Designing a minibinder against a Legionella prophage regulatory protein-like protein

Our target was a prophage regulatory protein-like protein from Legionella, or possibly one domain of it, with this sequence: MKKIPIEQQLLFINEVEKITGCNRMTLRRWWTTGNFPKPVKLNGSVLAWHYDTIQGWINENTKSTFNPPV

The minibinder started out as: NNYSAKDLILYEEMYDVMDDAGDDVLDILESKSVSEMLSERNSFMKLLRKAVKKKFRSRKSKFMDRIFNLAFEKFEKDFDSELEKIEAKKLAQ

A model of the two together, with the target as the first chain:
Amino acid sequence: MKKIPIEQQLLFINEVEKITGCNRMTLRRWWTTGNFPKPVKLNGSVLAWHYDTIQGWINENTKSTFNPPV
Amino acid sequence: NNYSAKDLILYEEMYDVMDDAGDDVLDILESKSVSEMLSERNSFMKLLRKAVKKKFRSRKSKFMDRIFNLAFEKFEKDFDSELEKIEAKKLAQ
Repeated sequence: MKKIPIEQQLLFINEVEKITGCNRMTLRRWWTTGNFPKPVKLNGSVLAWHYDTIQGWINENTKSTFNPPV
Repeated sequence: NNYSAKDLILYEEMYDVMDDAGDDVLDILESKSVSEMLSERNSFMKLLRKAVKKKFRSRKSKFMDRIFNLAFEKFEKDFDSELEKIEAKKLAQ
């Protein structure tokens, strides 16, 4: 079995709630309106994101508010 | 308490049903007055509790009532947090 790269590891919705400080109703409204990455469903019910997806969102939303060349 | 993976799935399914209904209700409440929102919130919670219990009554879980209470309590807290944001927005206008 090959090791999973860290950027492909999963964060579950309870972890994403902690990271963002937002409850899952807020997160759902965001991802359904295009303001947050959509989760994947594991086993039909359990919501998760790839680590790299959440990290990318954090980077864009903590640094992209100041981007003078664009 | 020895919850199984099946119990986690049940919790998440219950929350999803509550979340879908709650999202629709929050959209409706955005057009209502602050005074109407409390009465409508209480009516919604009573109907939701009954509807979700009925929807999941045939599921096999040793901890059904406890799982429902945990999911409903989390949902109620989340819903009320969203409702407070709507109230604050209306009062600031």

All the structures and binding effects you will meet here were computed, and none was measured.

We began with a variant carrying D20E, D23F and E82Q, and predicted binding was sharply reduced. In the starting design, the binder's Asp20 and Asp23, on helix 1, formed salt bridges with the target's Arg28 and Arg29, respectively. Its Glu82, on helix 3, hydrogen-bonded to the target's Asn23 and Thr26 and lay against Met25. The variant had no reliable placement, so we could neither read new contacts nor single out a mutation.

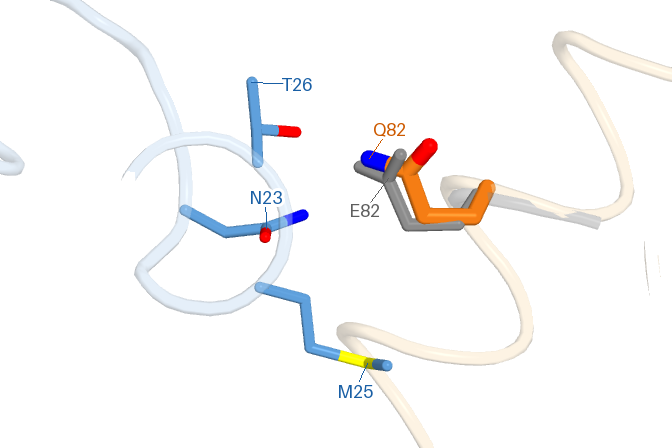
E82Q near the target's Asn23, Met25 and Thr26, laid onto the earlier design's pose, with the old side chain gray, the new one orange and target residues blue. The close-ups each come from a single predicted structure, whose polar contacts are dashed; the text goes by what most predictions agree on, which may be fewer bonds.

Next came D19Y, D78V and F79V, which together fell far behind the starting design in the prediction. The binder's Asp19 had paired with the target's Arg28, while on helix 3 Asp78 had rested against the target's Asn23 and Met25, and Phe79 against Met25. No dependable complex emerged. Valine is short, branched and poorly suited to helices, so two in a row may have disturbed the surface covering that methionine.

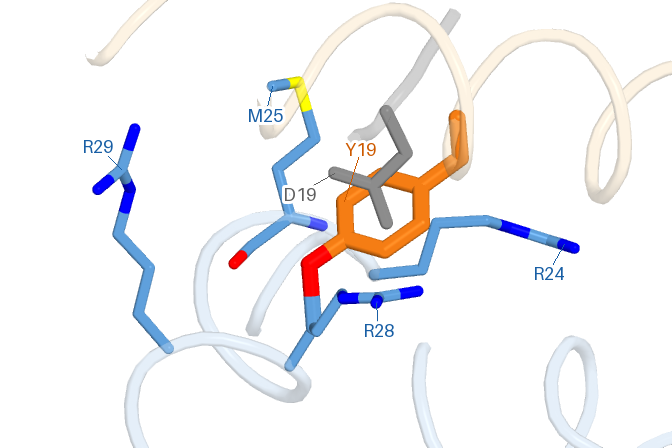
D19Y with the target's Arg24, Met25, Arg28 and Arg29.

With D19Y alone, predicted binding was essentially unchanged. The tyrosine gave up the salt bridge to the target's Arg28 but still lay against that arginine and also reached Met25. The binder's Leu26 met Met25 too, while its Asp20 lost a salt bridge. New packing plausibly made up for lost charge pairing. This pointed to the valines, singly or together, as the likely trouble in the previous variant. The starting design remained the incumbent.

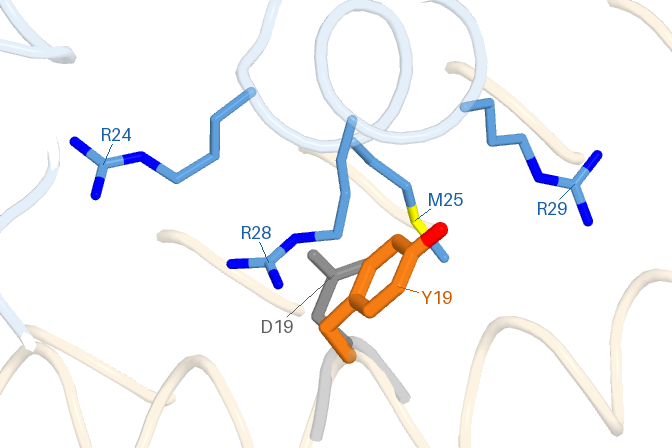
D19Y beside Arg24, Met25, Arg28 and Arg29 of the target.

Combining V17S, K54E and D78N brought a large reduction in predicted binding. The binder's Val17 and Lys54 had no steady contact with the target. Its Asp78 sat near the target's Glu17, so you might have expected removing that like charge to help. Yet the variant found no convincing pose. The aspartate may have mattered, or the other mutations may have unsettled the binder's own fold.

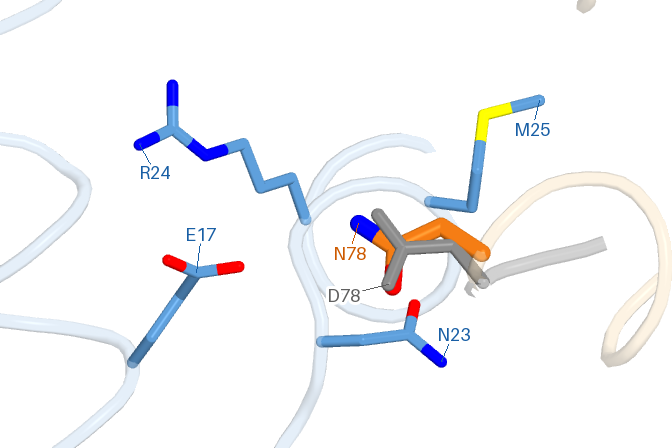
D78N with the target's Glu17, Asn23, Arg24 and Met25.

The variant with D20S, D23T and E82D also came out far behind in the prediction. It removed the acids facing the target's Arg28 and Arg29 and shortened the one that reached Asn23 and Thr26. With no trustworthy complex to inspect, lost attraction and lost reach were both possible explanations.

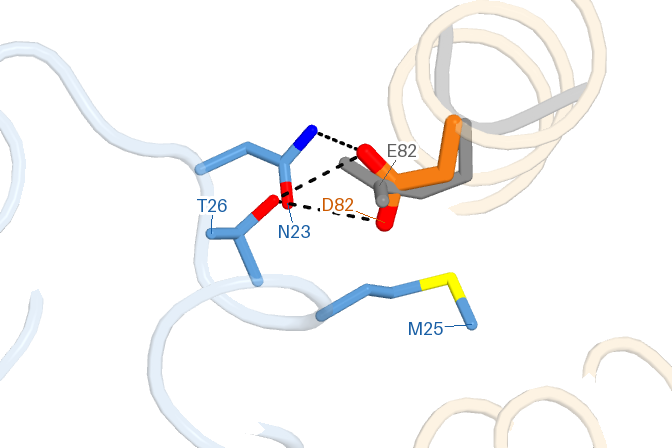
E82D with the target's Asn23, Met25 and Thr26.

Then came D19E, and predicted binding improved. Like the aspartate, glutamate formed a salt bridge with the target's Arg28, but it also touched Met25. Elsewhere, the binder's Asp23 gained a salt bridge to Arg28, its Ile9 met the target's Asn43, and its Lys74 no longer sat close to the like-charged Arg24. Tyrosine had offered extra packing at the cost of the charge, whereas glutamate, one carbon longer than aspartate, apparently supplied both. This variant became the incumbent.

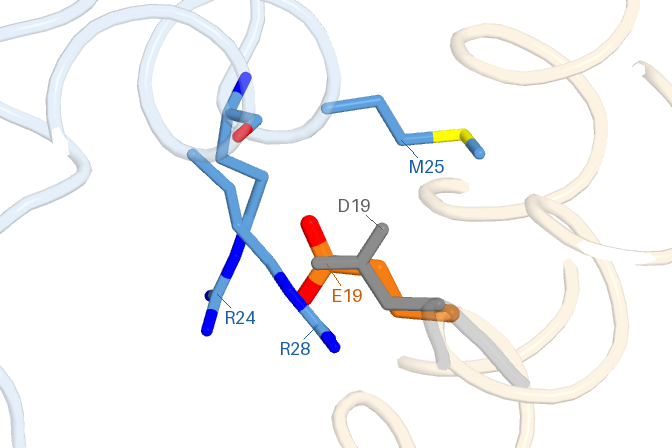
D19E with the target's Arg24, Met25 and Arg28.

On that background, E12G greatly reduced predicted binding. The binder's Glu12 had formed a salt bridge with the target's Arg24 and lain against Ser45 and Val46, on a strand. Glycine could provide neither charge nor side-chain packing, and it tends to loosen helices. Any of these could explain why the variant could not be placed with confidence.

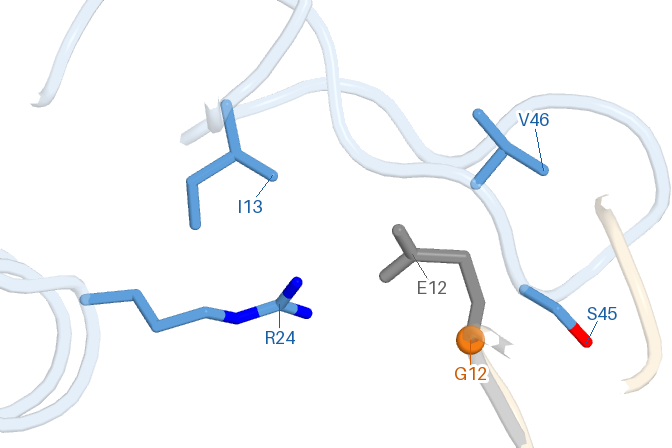
E12G laid onto the earlier design's pose, with the target's Ile13, Arg24, Ser45 and Val46.

I9K left the design well behind the incumbent in the prediction. The binder's Ile9 had touched Asn43 in a loop of the target, and with lysine there was no reliable pose. That modest contact hardly explained so large a loss, though a flexible positive side chain may have been unwelcome against a surface already rich in arginine.

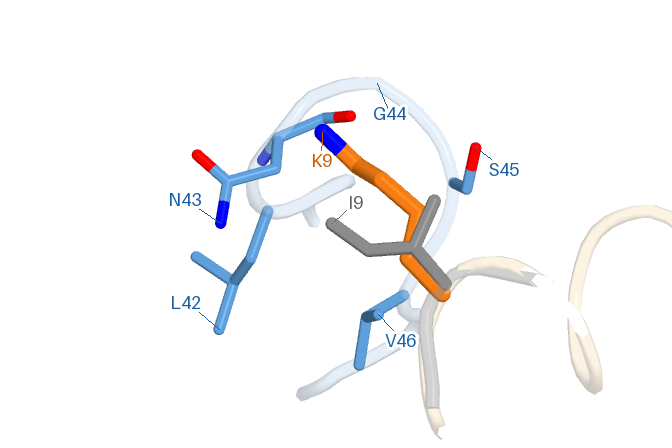
I9K laid onto the earlier design's pose, with the target's Leu42, Asn43, Gly44, Ser45 and Val46.

For E12W, predicted binding was again much reduced, and no credible complex formed. Tryptophan offered plenty of surface for the target's Ser45 and Val46, but no charge for Arg24. Since the smallest and largest residues had both fared badly, the simplest inference was that this site needed the acid, on a side chain of about glutamate's size.

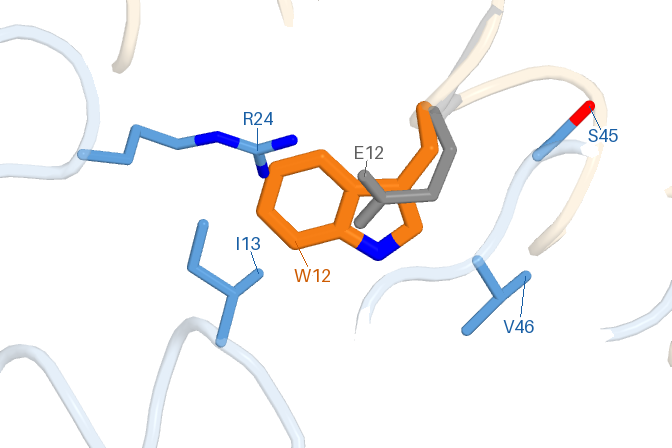
E12W laid onto the earlier design's pose, with the target's Ile13, Arg24, Ser45 and Val46.

One position along, E13H caused a steep drop in predicted binding. The binder's Glu13 had hydrogen-bonded to the target's Ser45. Histidine can make hydrogen bonds too, but its ring is bulkier and less adaptable, and may have fitted poorly beside the strand. The variant gave no dependable pose in which to check that.

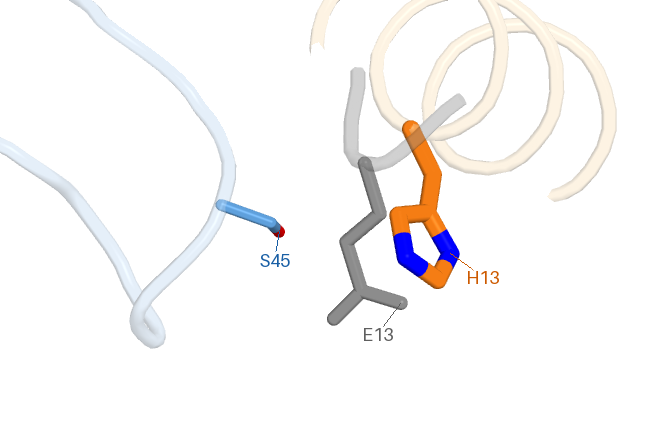
E13H with the target's Ser45.

The charge reversal E19K came out far behind in the prediction, without a settled placement. The binder's Glu19 had paired with the target's Arg28 and touched Met25. Remember that neutral tyrosine had been tolerated here, so losing the salt bridge was probably not the whole story. Repulsion between lysine and the nearby arginines was the likelier cause.

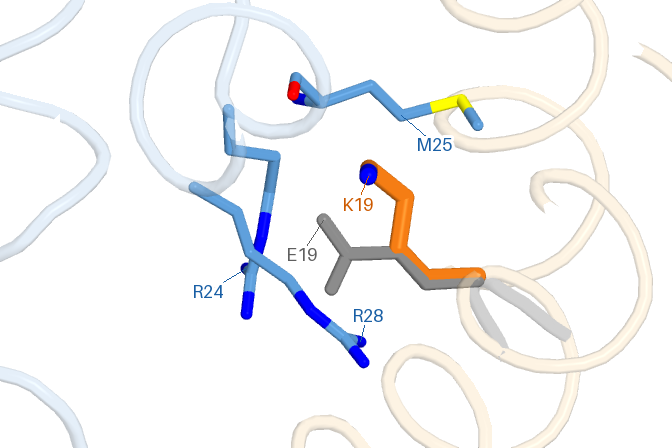
E19K laid onto the earlier design's pose, with the target's Arg24, Met25 and Arg28.

Over on helix 3, F75M reduced predicted binding heavily. The binder's Phe75 had lain against the target's Met25, and the variant lacked a convincing pose. Methionine is also hydrophobic, so greasiness alone seemed insufficient. The broad, rigid ring may have been needed to seat Met25 or to brace the binder's helices.

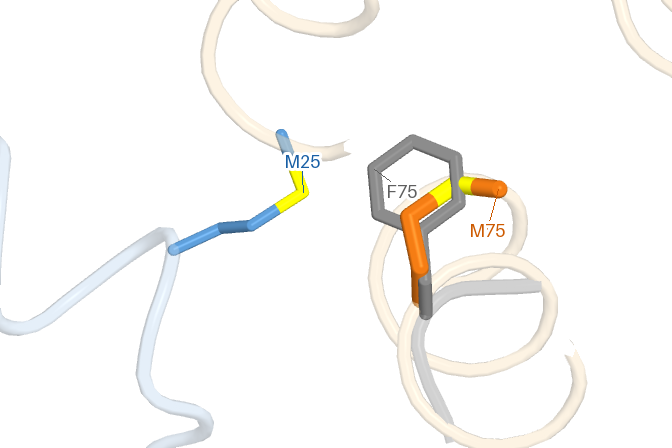
F75M laid onto the earlier design's pose, with the target's Met25.

F75D likewise finished far behind the incumbent in the prediction, with no reliable complex. It put a small, charged group where the ring had met the target's nonpolar Met25. Taken together, the two substitutions suggested that the phenylalanine's shape mattered.

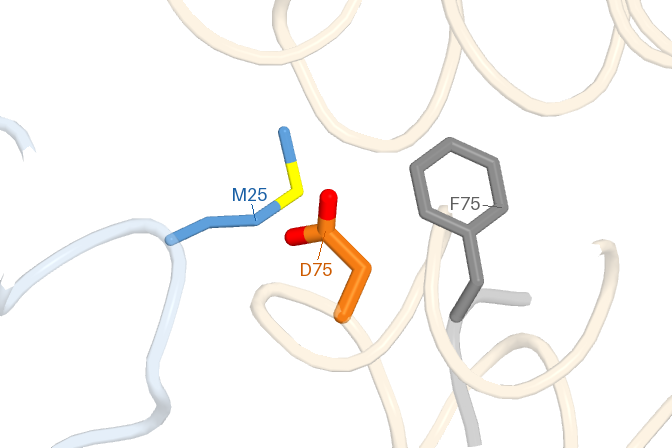
F75D laid onto the earlier design's pose, with the target's Met25.

With L8F, E13S and F79L together, predicted binding stayed about the same. The binder's Phe8 touched the target's Val46 as leucine had, and Leu79 kept the contact with Met25. Ser13 only grazed the target's Ser45, where glutamate had made a hydrogen bond, and the binder's Ile9 left Asn43. Gains and losses could have cancelled, but that hydrogen bond looked dispensable, which suggested that histidine's problem had been its shape. None of these mutations was kept.

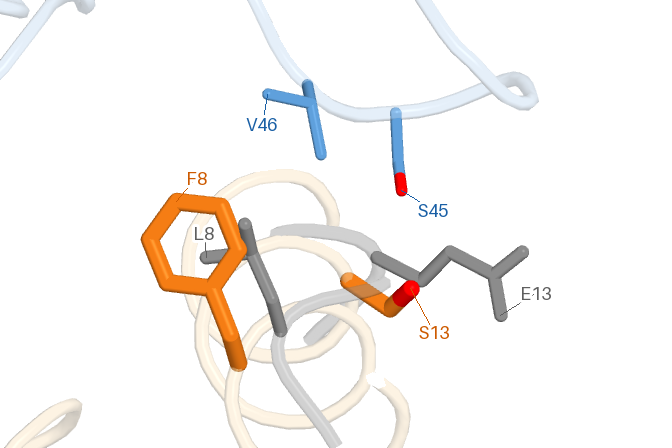
L8F and E13S with the target's Ser45 and Val46.

Now consider Y15L, which improved predicted binding by a large margin. Both the binder's old tyrosine and its new leucine lay against the target's Arg24, so the visible differences were in the neighbors. The binder's Glu19 now also packed against Arg24 and formed a salt bridge with it, and its Asp16 paired with the target's Lys41. Meanwhile, Asp20 and Asp23 lost their salt bridges to Arg28, and Ile9 slipped off Asn43. The smaller leucine may have made room for Arg24 to engage Glu19 while still supporting the arginine's hydrocarbon stem. This variant took over as the incumbent.

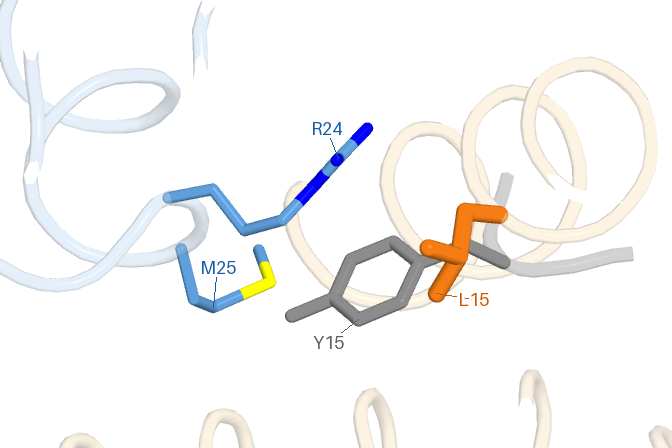
Y15L with the target's Arg24 and Met25.

K89R made no real difference to predicted binding. Neither lysine nor arginine at this position on the binder's helix 3 held a steady contact with the target, and the charge was the same. The incumbent stayed.

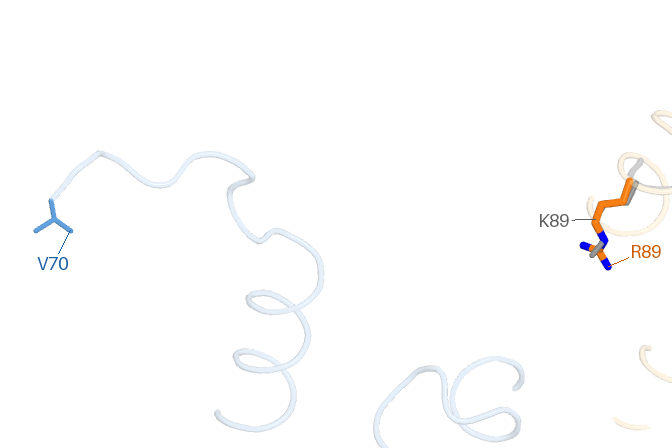
K89R with the target's Val70.

A variant with D16N, D23L and M64A came out ahead in the prediction. The binder's Asp16 had formed salt bridges with the target's Arg28 and Lys41, whereas Asn16 hydrogen-bonded to Arg24, Arg28 and the backbone of Ser45. Unlike a carboxylate, an amide can both donate and accept hydrogen bonds, which may have suited this spot between helix and strand. The binder's Asp23 had paired with the target's Arg29 and hydrogen-bonded to Thr32, whereas Leu23 nestled against Met25, Arg28 and Arg29. Position 64 made no steady contact before or after.

Elsewhere, the binder's Asp20 regained its salt bridge to Arg28 and Ile9 returned to Asn43, while Asp27 lost its salt bridge to Arg29. Trading some charge pairs for packing and hydrogen bonds seemed to pay, although no single mutation could take the credit. All three were kept.

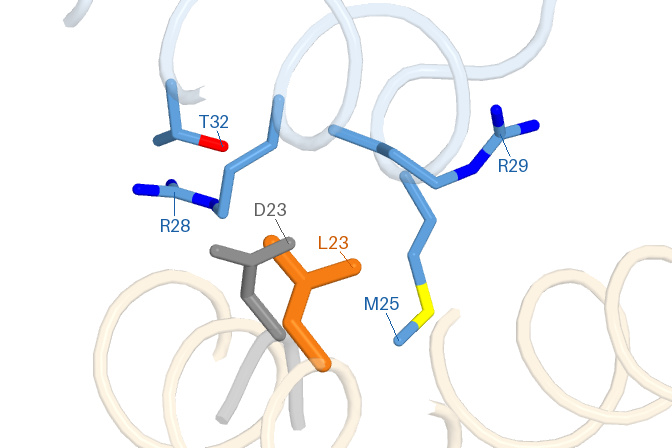
D23L with the target's Met25, Arg28, Arg29 and Thr32.

That variant was the best overall. It carried Y15L, D16N, D19E, D23L and M64A, had a confidently modelled interface, and came out far ahead of the starting design in the prediction. Its sequence was: NNYSAKDLILYEEMLNVMEDAGLDVLDILESKSVSEMLSERNSFMKLLRKAVKKKFRSRKSKFADRIFNLAFEKFEKDFDSELEKIEAKKLAQ

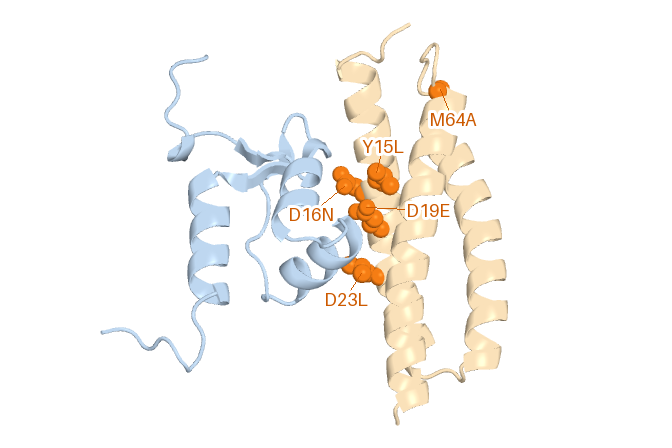
The whole final complex, with the target pale blue, the binder pale orange and the side chains that differ from the start as orange spheres.

So what did this target want from a binder? Along helix 1, the predictions favored glutamates at position 12, for the target's Arg24, and at position 19, for both Arg24 and Arg28, with leucine rather than tyrosine between them at 15. They favored keeping Ile9 by the target's Asn43 and, as part of a combined change, an amide at 16 and a leucine at 23.

On helix 3, the predictions favored Phe75 against the target's Met25, with phenylalanine or perhaps leucine at 79. The binder's Asp78 and Glu82, by the target's Asn23 and Thr26, were changed only in combinations, all of which fared badly, so keeping them was the cautious choice. The things to avoid were lysine at 9 or 19, glycine or tryptophan at 12, histidine at 13, and giving up the ring at 75. Above all, the predictions favored well-placed acids for the arginines and close-fitting nonpolar side chains around Met25.